Side-chain choices for a minibinder against a bacterial CRM domain

This site asks a binder to cover a mostly polar surface while reaching the few greasy patches within it. The target, a bacterial CRM domain-containing protein, presents a helix bearing acids, serines and small alanines, next to a strand and loops with exposed valine and methionine. Any polar group that gets buried needs a partner to replace the water it loses.

Target sequence: MKTETKKLSPKQRKKLRGMAHHYDPVVMIGKHGLSESVTQALSDALLSHELIKVKFQNFKDQKKEIALKVETTTKSHLVGLVGNIAIFYKQNPDPKKRKIDY

Starting binder, 94 residues: QRELRRARRRFRRRIRRIRRLVRRAEEANPENAPNARNYQRYLDRAEDALPDTAAGYERLYDYLSDIFWNLLFLLRFARERREERREERRERRR

Modelled complex:
Amino acid sequence: MKTETKKLSPKQRKKLRGMAHHYDPVVMIGKHGLSESVTQALSDALLSHELIKVKFQNFKDQKKEIALKVETTTKSHLVGLVGNIAIFYKQNPDPKKRKIDY
Amino acid sequence: QRELRRARRRFRRRIRRIRRLVRRAEEANPENAPNARNYQRYLDRAEDALPDTAAGYERLYDYLSDIFWNLLFLLRFARERREERREERRERRR
């Protein structure tokens, strides 16, 4: 069984998307895809904010594939992908720093 | 040796420019400041581990390029929000 990351229910995903509705994107994934510096930025942004928006630039059909790769690489949850915007969630491992009730 | 020295000098000019962008991005939006600040650490690590080959510098430039584009993205977004606030203020003032 390859489930190293717990799955979120549809209800949990909907709640997280609602919380992120007015968020600004904080990381852009450009022509180099999920490069080393982008991966570092994603992991650090998730640690700081738990729930983030990410913008894709210059992609047509690869956005879902890259978004799923972000999930496995950062051990986060893809909770939404609409147009060029993806939303990711990762609970902070320190309970005192958790801000999101899902 | 001469090519490595030239490559290192070009790197120093580029990273100095990127560090200025980090500071601007940090100041432009408090919500993005932690993300912008992380780039200073990435740049510090790059400076502490400079390569000794041309191929190494090419990989380093690609690494810096992604940082540069992300910082421009953050700055562009912050500028657009400032212009939205300026238009709102102008509409209330005459």

Nothing here is measured in a lab: the structures are computed, and each effect is judged by how a structure prediction model scores the interface.

The binder starts with its second and third helices against the target. Each candidate is made from, and compared with, the best design so far, called the template. Replacements always refer to binder residues.

1. Asn38Leu/Phe77Tyr sharply reduces predicted binding. In the template, Asn38 on the second helix rests against target Asp44, and Phe77 on the third covers target Asp24 and Pro25. The candidate has no reliable pose, so its contacts cannot be read. A larger hydrocarbon beside an acid or an added hydroxyl on the ring could be responsible, and neither is kept.

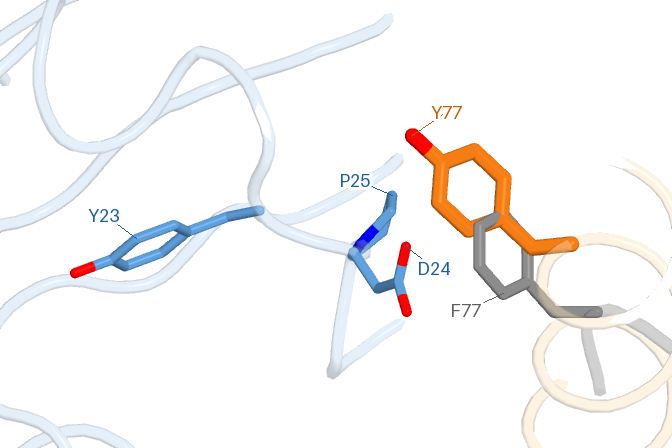
Phe77Tyr near target Tyr23, Asp24 and Pro25, with the old side chain gray, the new one orange and target residues blue. In every panel, a dashed line is a polar contact in that particular model; the description keeps to bonds found in a majority of the models.

2. Asn38Val/Asp62Glu is a better predicted binder and becomes the template. Val38 only grazes target Asp44, where asparagine packed against it, and position 62 just brushes target His32 with either acid. The gains appear nearby: binder Tyr39 packs on target Ala41, Tyr42 hydrogen bonds to that alanine's backbone, and Asp66 meets target Val38. The helices may be settling more snugly, though neither replacement can claim the credit alone.

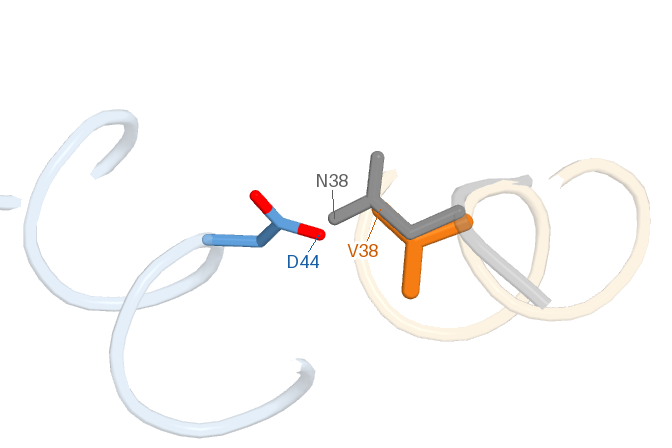
Asn38Val beside target Asp44.

3. Asn70Arg/Arg81Gln is predicted to be severely damaging, with no dependable complex, and is dropped. Both template residues sit on the third helix. Asn70 packs on target Met28 and hydrogen bonds to its backbone, while Arg81 forms a salt bridge with target Asp24. Arginine is probably too long for the close backbone bond, and neutral glutamine cannot supply the charge pairing.

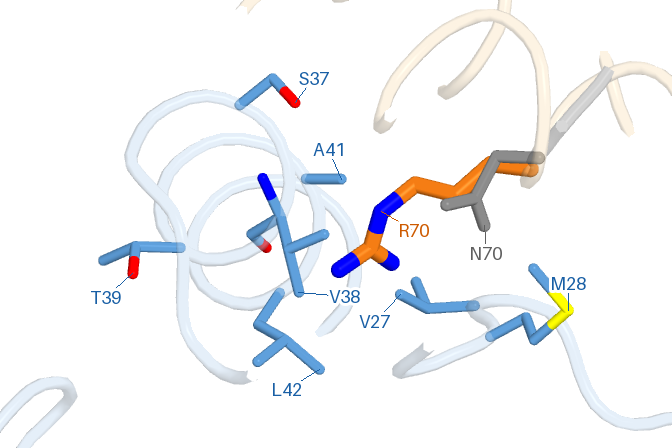
Asn70Arg, laid onto the template's pose, near target Val27, Met28, Ser37, Val38 and Ala41.

4. Tyr42Phe/Tyr63His is far inferior by the score, so the template stands. Binder Tyr42 packs on target Gln40 and Ala41 and hydrogen bonds to their backbone and to Asp44. Binder Tyr63 lies across target Glu36, Ser37 and Gln40, bonding to the last. Phenylalanine lacks the hydroxyl and histidine has less reach, but without a credible pose the loss cannot be assigned to either.

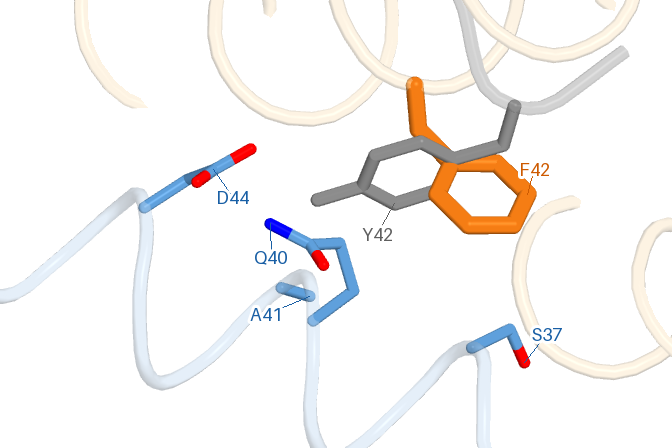
Tyr42Phe among target Ser37, Gln40, Ala41 and Asp44.

5. Glu62Ala/Leu74Ala is expected to hurt badly and is discarded. The model cannot place this binder with confidence. Glu62 has only a glancing contact with target His32, whereas Leu74, on the third helix, is positioned to cover target Val26. Shrinking that leucine to a methyl group is the likelier cause, since it would leave a hydrophobic patch poorly covered.

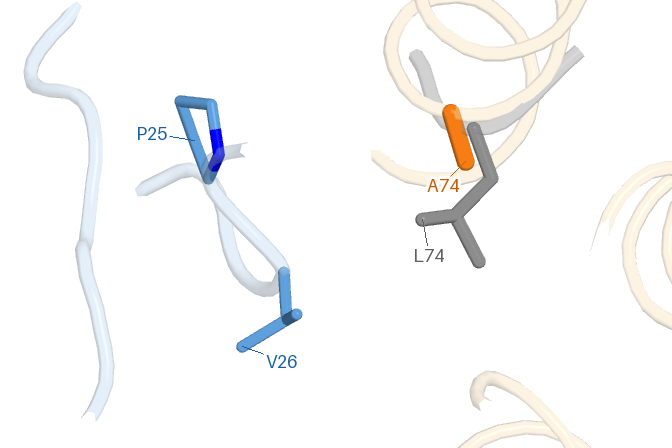
Leu74Ala next to target Pro25 and Val26.

6. With Asp66Glu/Ile67Thr, predicted binding falls steeply and the template is retained. Binder Asp66 hydrogen bonds to target His32 and Ser35 and packs against His32 and Val38, while its neighbor Ile67 rests on target Ser37. No trustworthy pose emerges. The replacements look mild, but an extra methylene could misplace the carboxylate, and threonine offers less nonpolar surface and suits a helix less well.

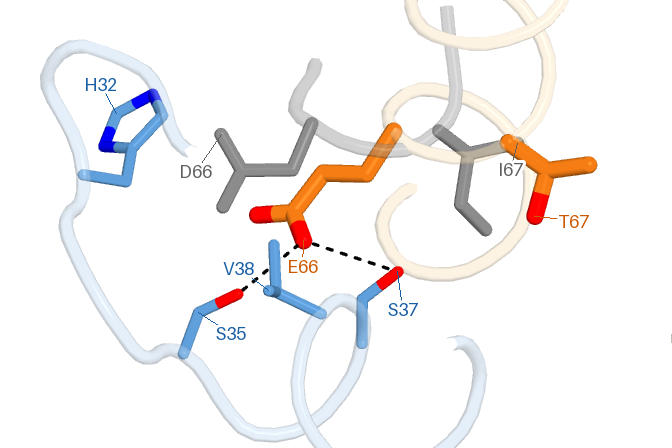
Asp66Glu and Ile67Thr facing target His32, Ser35, Ser37 and Val38.

7. Asn35Tyr/Phe77Lys makes a much poorer predicted binder and is not kept. In the template, Asn35 on the second helix touches target Val26 and hydrogen bonds to His49, and Phe77 covers target Asp24 and Pro25. Lysine might seem a natural partner for that aspartate, but the candidate has no settled pose to show such a pair. Crowding by the tyrosine and loss of the ring at 77 are both plausible explanations.

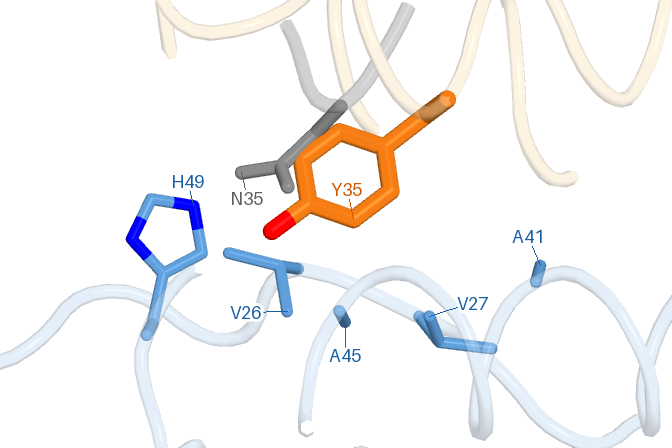
Asn35Tyr near target Val26, Val27, Ala41, Ala45 and His49.

8. Asn29Lys/Asp66His greatly reduces predicted binding, leaves the docking uncertain and is rejected. Asn29 lies in a binder loop with no steady target contact, so suspicion falls on position 66. A bulky, largely neutral ring probably cannot reproduce the bonds that the short carboxylate makes to target His32 and Ser35.

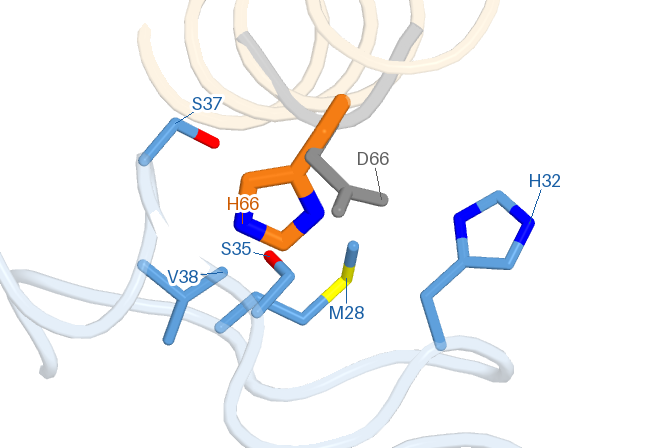
Asp66His, laid onto the template's pose, near target Met28, His32, Ser35, Ser37 and Val38.

9. Pro34Phe/Asn35Met is predicted to be advantageous, and both replacements carry forward. Pro34 made no steady contact, but Phe34 reaches from the second helix onto target Ala45, Ser48 and His49. Met35 keeps the packing on target Val26 and gives up the hydrogen bond to His49. Binder Tyr63 also gains a backbone hydrogen bond with target Ser37, while Glu31 comes close to the like-charged target Asp24. Small alanine and serine side chains leave room for a ring, so the newly covered surface is an attractive explanation, although methionine may contribute.

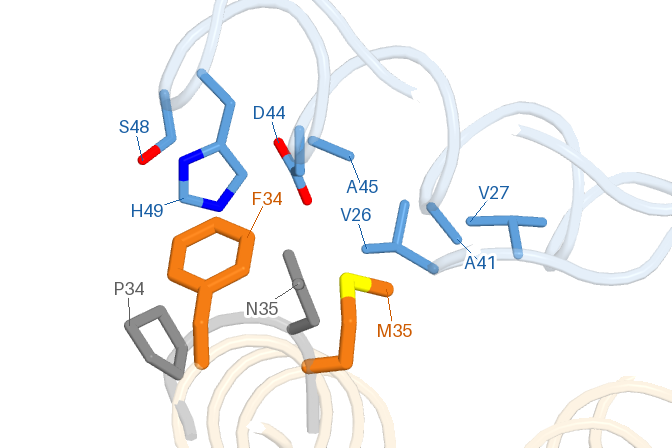
Asn35Met and Pro34Phe with target Val26, Ala45, Ser48 and His49.

10. Tyr39Phe/Tyr63Ser is inferior by the score and is set aside. Phe39 packs on target Ala41 just as tyrosine did. Ser63 bonds to the backbone of target Glu36 and Ser37 but cannot reach Gln40, and binder Tyr42 loses its packing on Gln40 and its backbone bonds to Gln40 and Ala41. Binder residues 34, 35 and 38 pick up packing, which apparently does not make up for the looser hold around the glutamine.

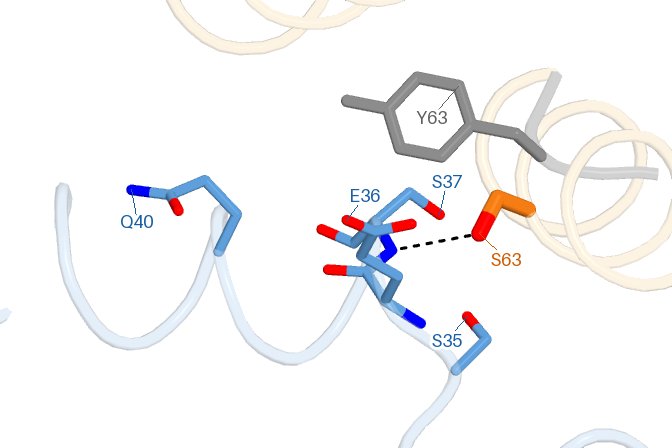
Tyr63Ser beside target Ser35, Glu36, Ser37 and Gln40.

11. Glu80Arg/Glu84Arg leaves predicted binding essentially unchanged, so the template stays. Neither glutamate, both far along the third helix, has a steady target contact. Arg80 now approaches the like-charged target Lys55, Arg84 still has no partner, and binder Phe34 adds contact with target Asp44. These positions are probably exposed enough for water to soften a charge reversal.

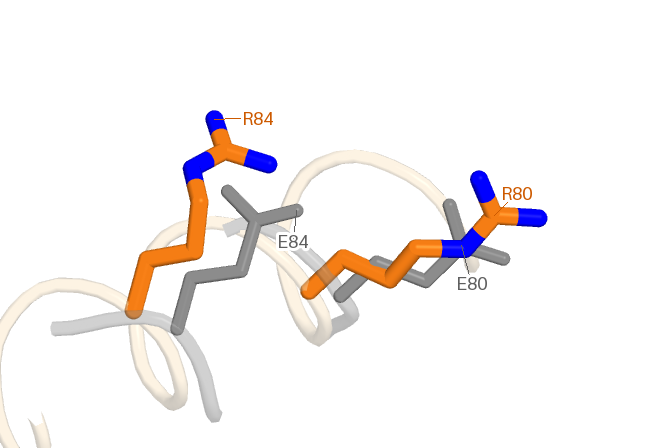
Glu80Arg and Glu84Arg, with no target residue close enough to draw.

12. Tyr42Phe/Tyr63Ser is predicted to be tolerated, with no gain that would displace the template. Phe42 gives up the tyrosine's hydrogen bonds and packs on target Glu36 and Ser37, while Ser63 bonds to their backbone. Binder Phe34, Val38 and Glu62 gain packing on target Asp44, Ala41 and His32, respectively. The ring at 42 seems to move into space vacated by Tyr63, which could explain the contrast with candidate 10. The Tyr42 hydroxyl is therefore dispensable in at least this setting.

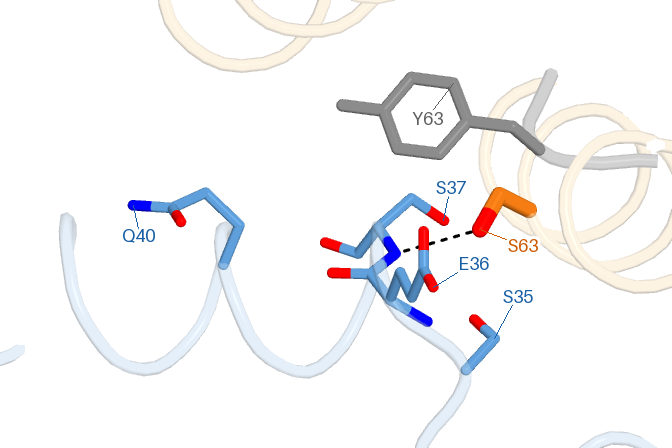
Tyr63Ser with target Ser35, Glu36, Ser37 and Gln40.

13. Glu84Arg/Glu88Ala scores about level with the template and is not adopted. Both positions lie toward the end of the third helix and have no steady target contact before or after. Binder Phe34 again picks up target Asp44, with no evident benefit. As in candidate 11, charge on this stretch appears to matter little.

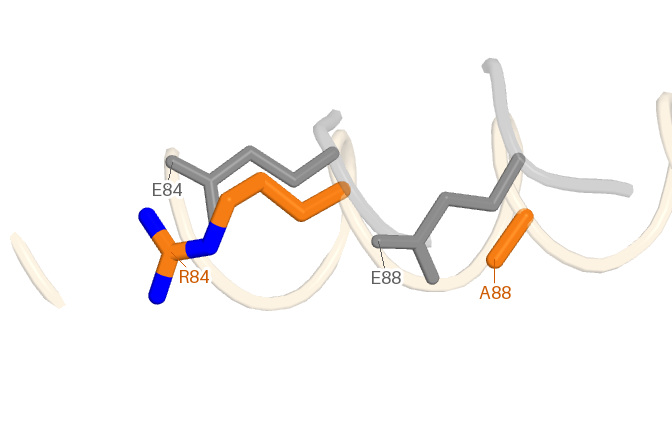
Glu84Arg and Glu88Ala, with no target residue within drawing range.

14. Val38Lys/Asp66Gln is expected to hurt a great deal and is dropped. Lys38 packs on target Asp44 without forming a salt bridge, and the existing bridge from binder Arg41 disappears. Gln66 keeps a bond to target Ser35 but abandons His32 and Val38 for Ser37. Binder Tyr63 also loses its backbone bond with Ser37 and its packing on Gln40. Lysine may be displacing the arginine while glutamine rearranges the neighboring bonds. Like candidates 6 and 8, this hints that aspartate fits position 66 best.

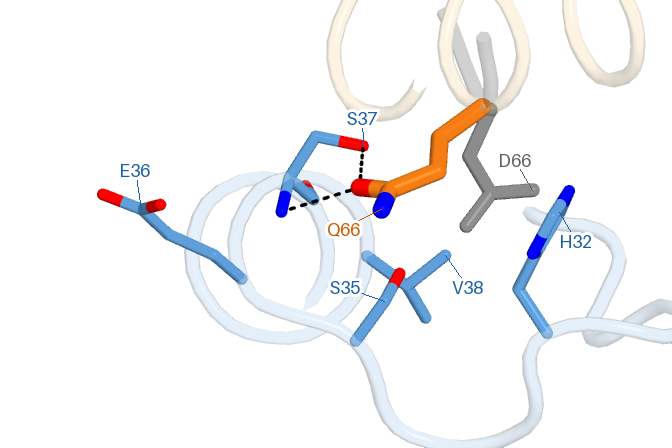
Asp66Gln among target His32, Ser35, Glu36, Ser37 and Val38.

15. Met35Val/Tyr63His is a far poorer predicted binder, with no convincing pose, and the template holds. Valine may be too short to reach target Val26 as methionine does, and histidine may not span target Glu36, Ser37 and Gln40. Candidate 4 shares the histidine and the steep drop, which makes it a suspect. Size alone cannot be the reason, since the smaller serine is tolerated in candidate 12.

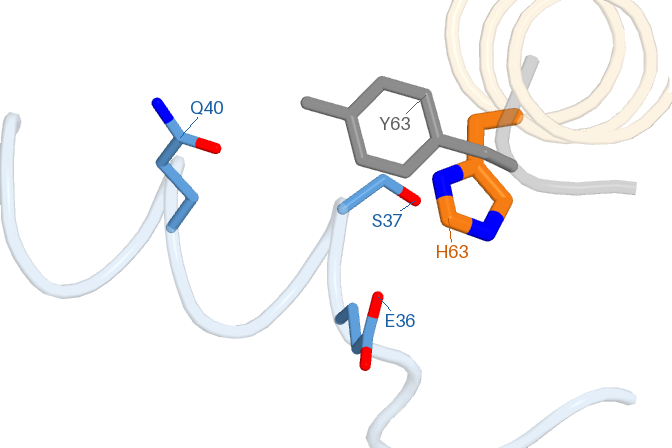
Tyr63His against target Glu36, Ser37 and Gln40.

16. Glu31Ala/Phe77Val improves predicted binding and becomes the template. Glu31, on the second helix, sat close to target Asp24, and alanine removes that meeting of negative charges. Val77 still packs on Asp24 but lets go of Pro25, while binder Leu74 gains steady packing on target Val26 and Phe34 on Asp44. Relief of repulsion is a reasonable explanation, though the smaller residue at 77 may also let the helix seat better. Either way, a ring is not required there.

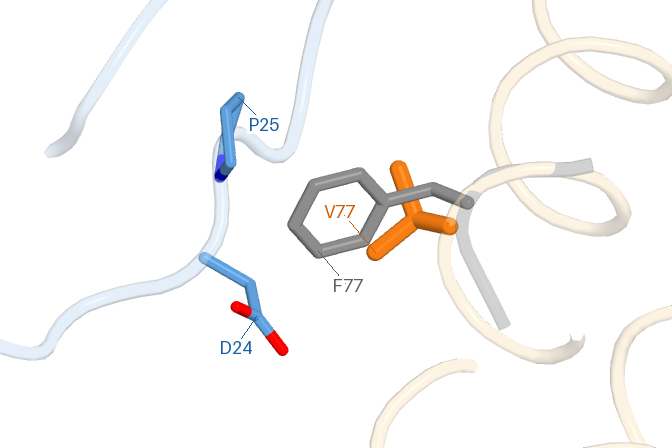
Phe77Val beside target Asp24 and Pro25.

17. Tyr63Ser/Arg85Asp is predicted to be damaging and is not carried forward. Position 85 has no steady target contact in either form, while Ser63 only skims target Ser37 where tyrosine spanned three residues. Binder Tyr42 shifts toward Ser37, losing its packing on Ala41 and its backbone bonds to Gln40 and Ala41, although binder Val38 gains contact with Ala41. Together with candidate 10, this suggests that Tyr63 helps hold Tyr42 in place.

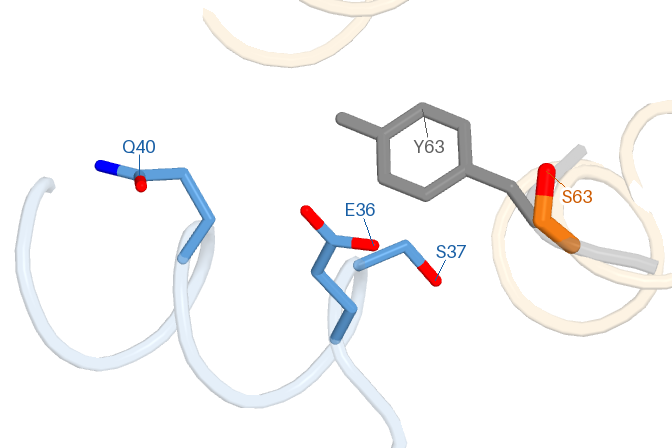
Tyr63Ser near target Glu36, Ser37 and Gln40.

The best design is candidate 16, which carries Glu31Ala/Pro34Phe/Asn35Met/Asn38Val/Asp62Glu/Phe77Val. Its interface is modelled with confidence, and its predicted binding is far better than that of the starting binder.

Final sequence: QRELRRARRRFRRRIRRIRRLVRRAEEANPANAFMARVYQRYLDRAEDALPDTAAGYERLYEYLSDIFWNLLFLLRVARERREERREERRERRR

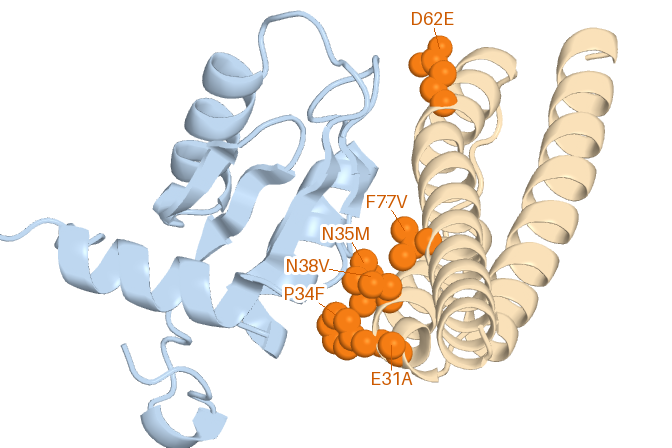
The whole final complex, with the target pale blue, the binder pale orange and side chains that differ from the start as orange spheres.

Along the target helix, the predictions favor an aromatic ring at binder position 34 over Ala45, Ser48 and His49, a compact valine at 38, Tyr39 on Ala41, and Arg41 paired with Asp44. Binder Tyr42 and Tyr63 work together around target Gln40. Phenylalanine with serine is a tolerated alternative pair, whereas serine at 63 fares worse with Tyr42 still present. Short polar side chains are favored for the close hydrogen bonds: Asp66 to target His32 and Ser35, and Asn70 to the backbone of target Met28.

The rest of the third helix supplies mostly nonpolar cover, with Ile67 on target Ser37, Phe73 on Pro25, Met28 and Lys55, Leu74 on Val26, and Val77 on Asp24. Binder Arg81 pairs with target Asp24, and Arg76 hydrogen bonds to target Gln57. The predictions argue against an acid at binder position 31, lysine at 38, histidine at 63, longer or bulkier residues at 66 and 70, and alanine at 74, while charge at 80, 84 and 88 makes little difference. Because every replacement comes with a partner, these single-position preferences remain inferences.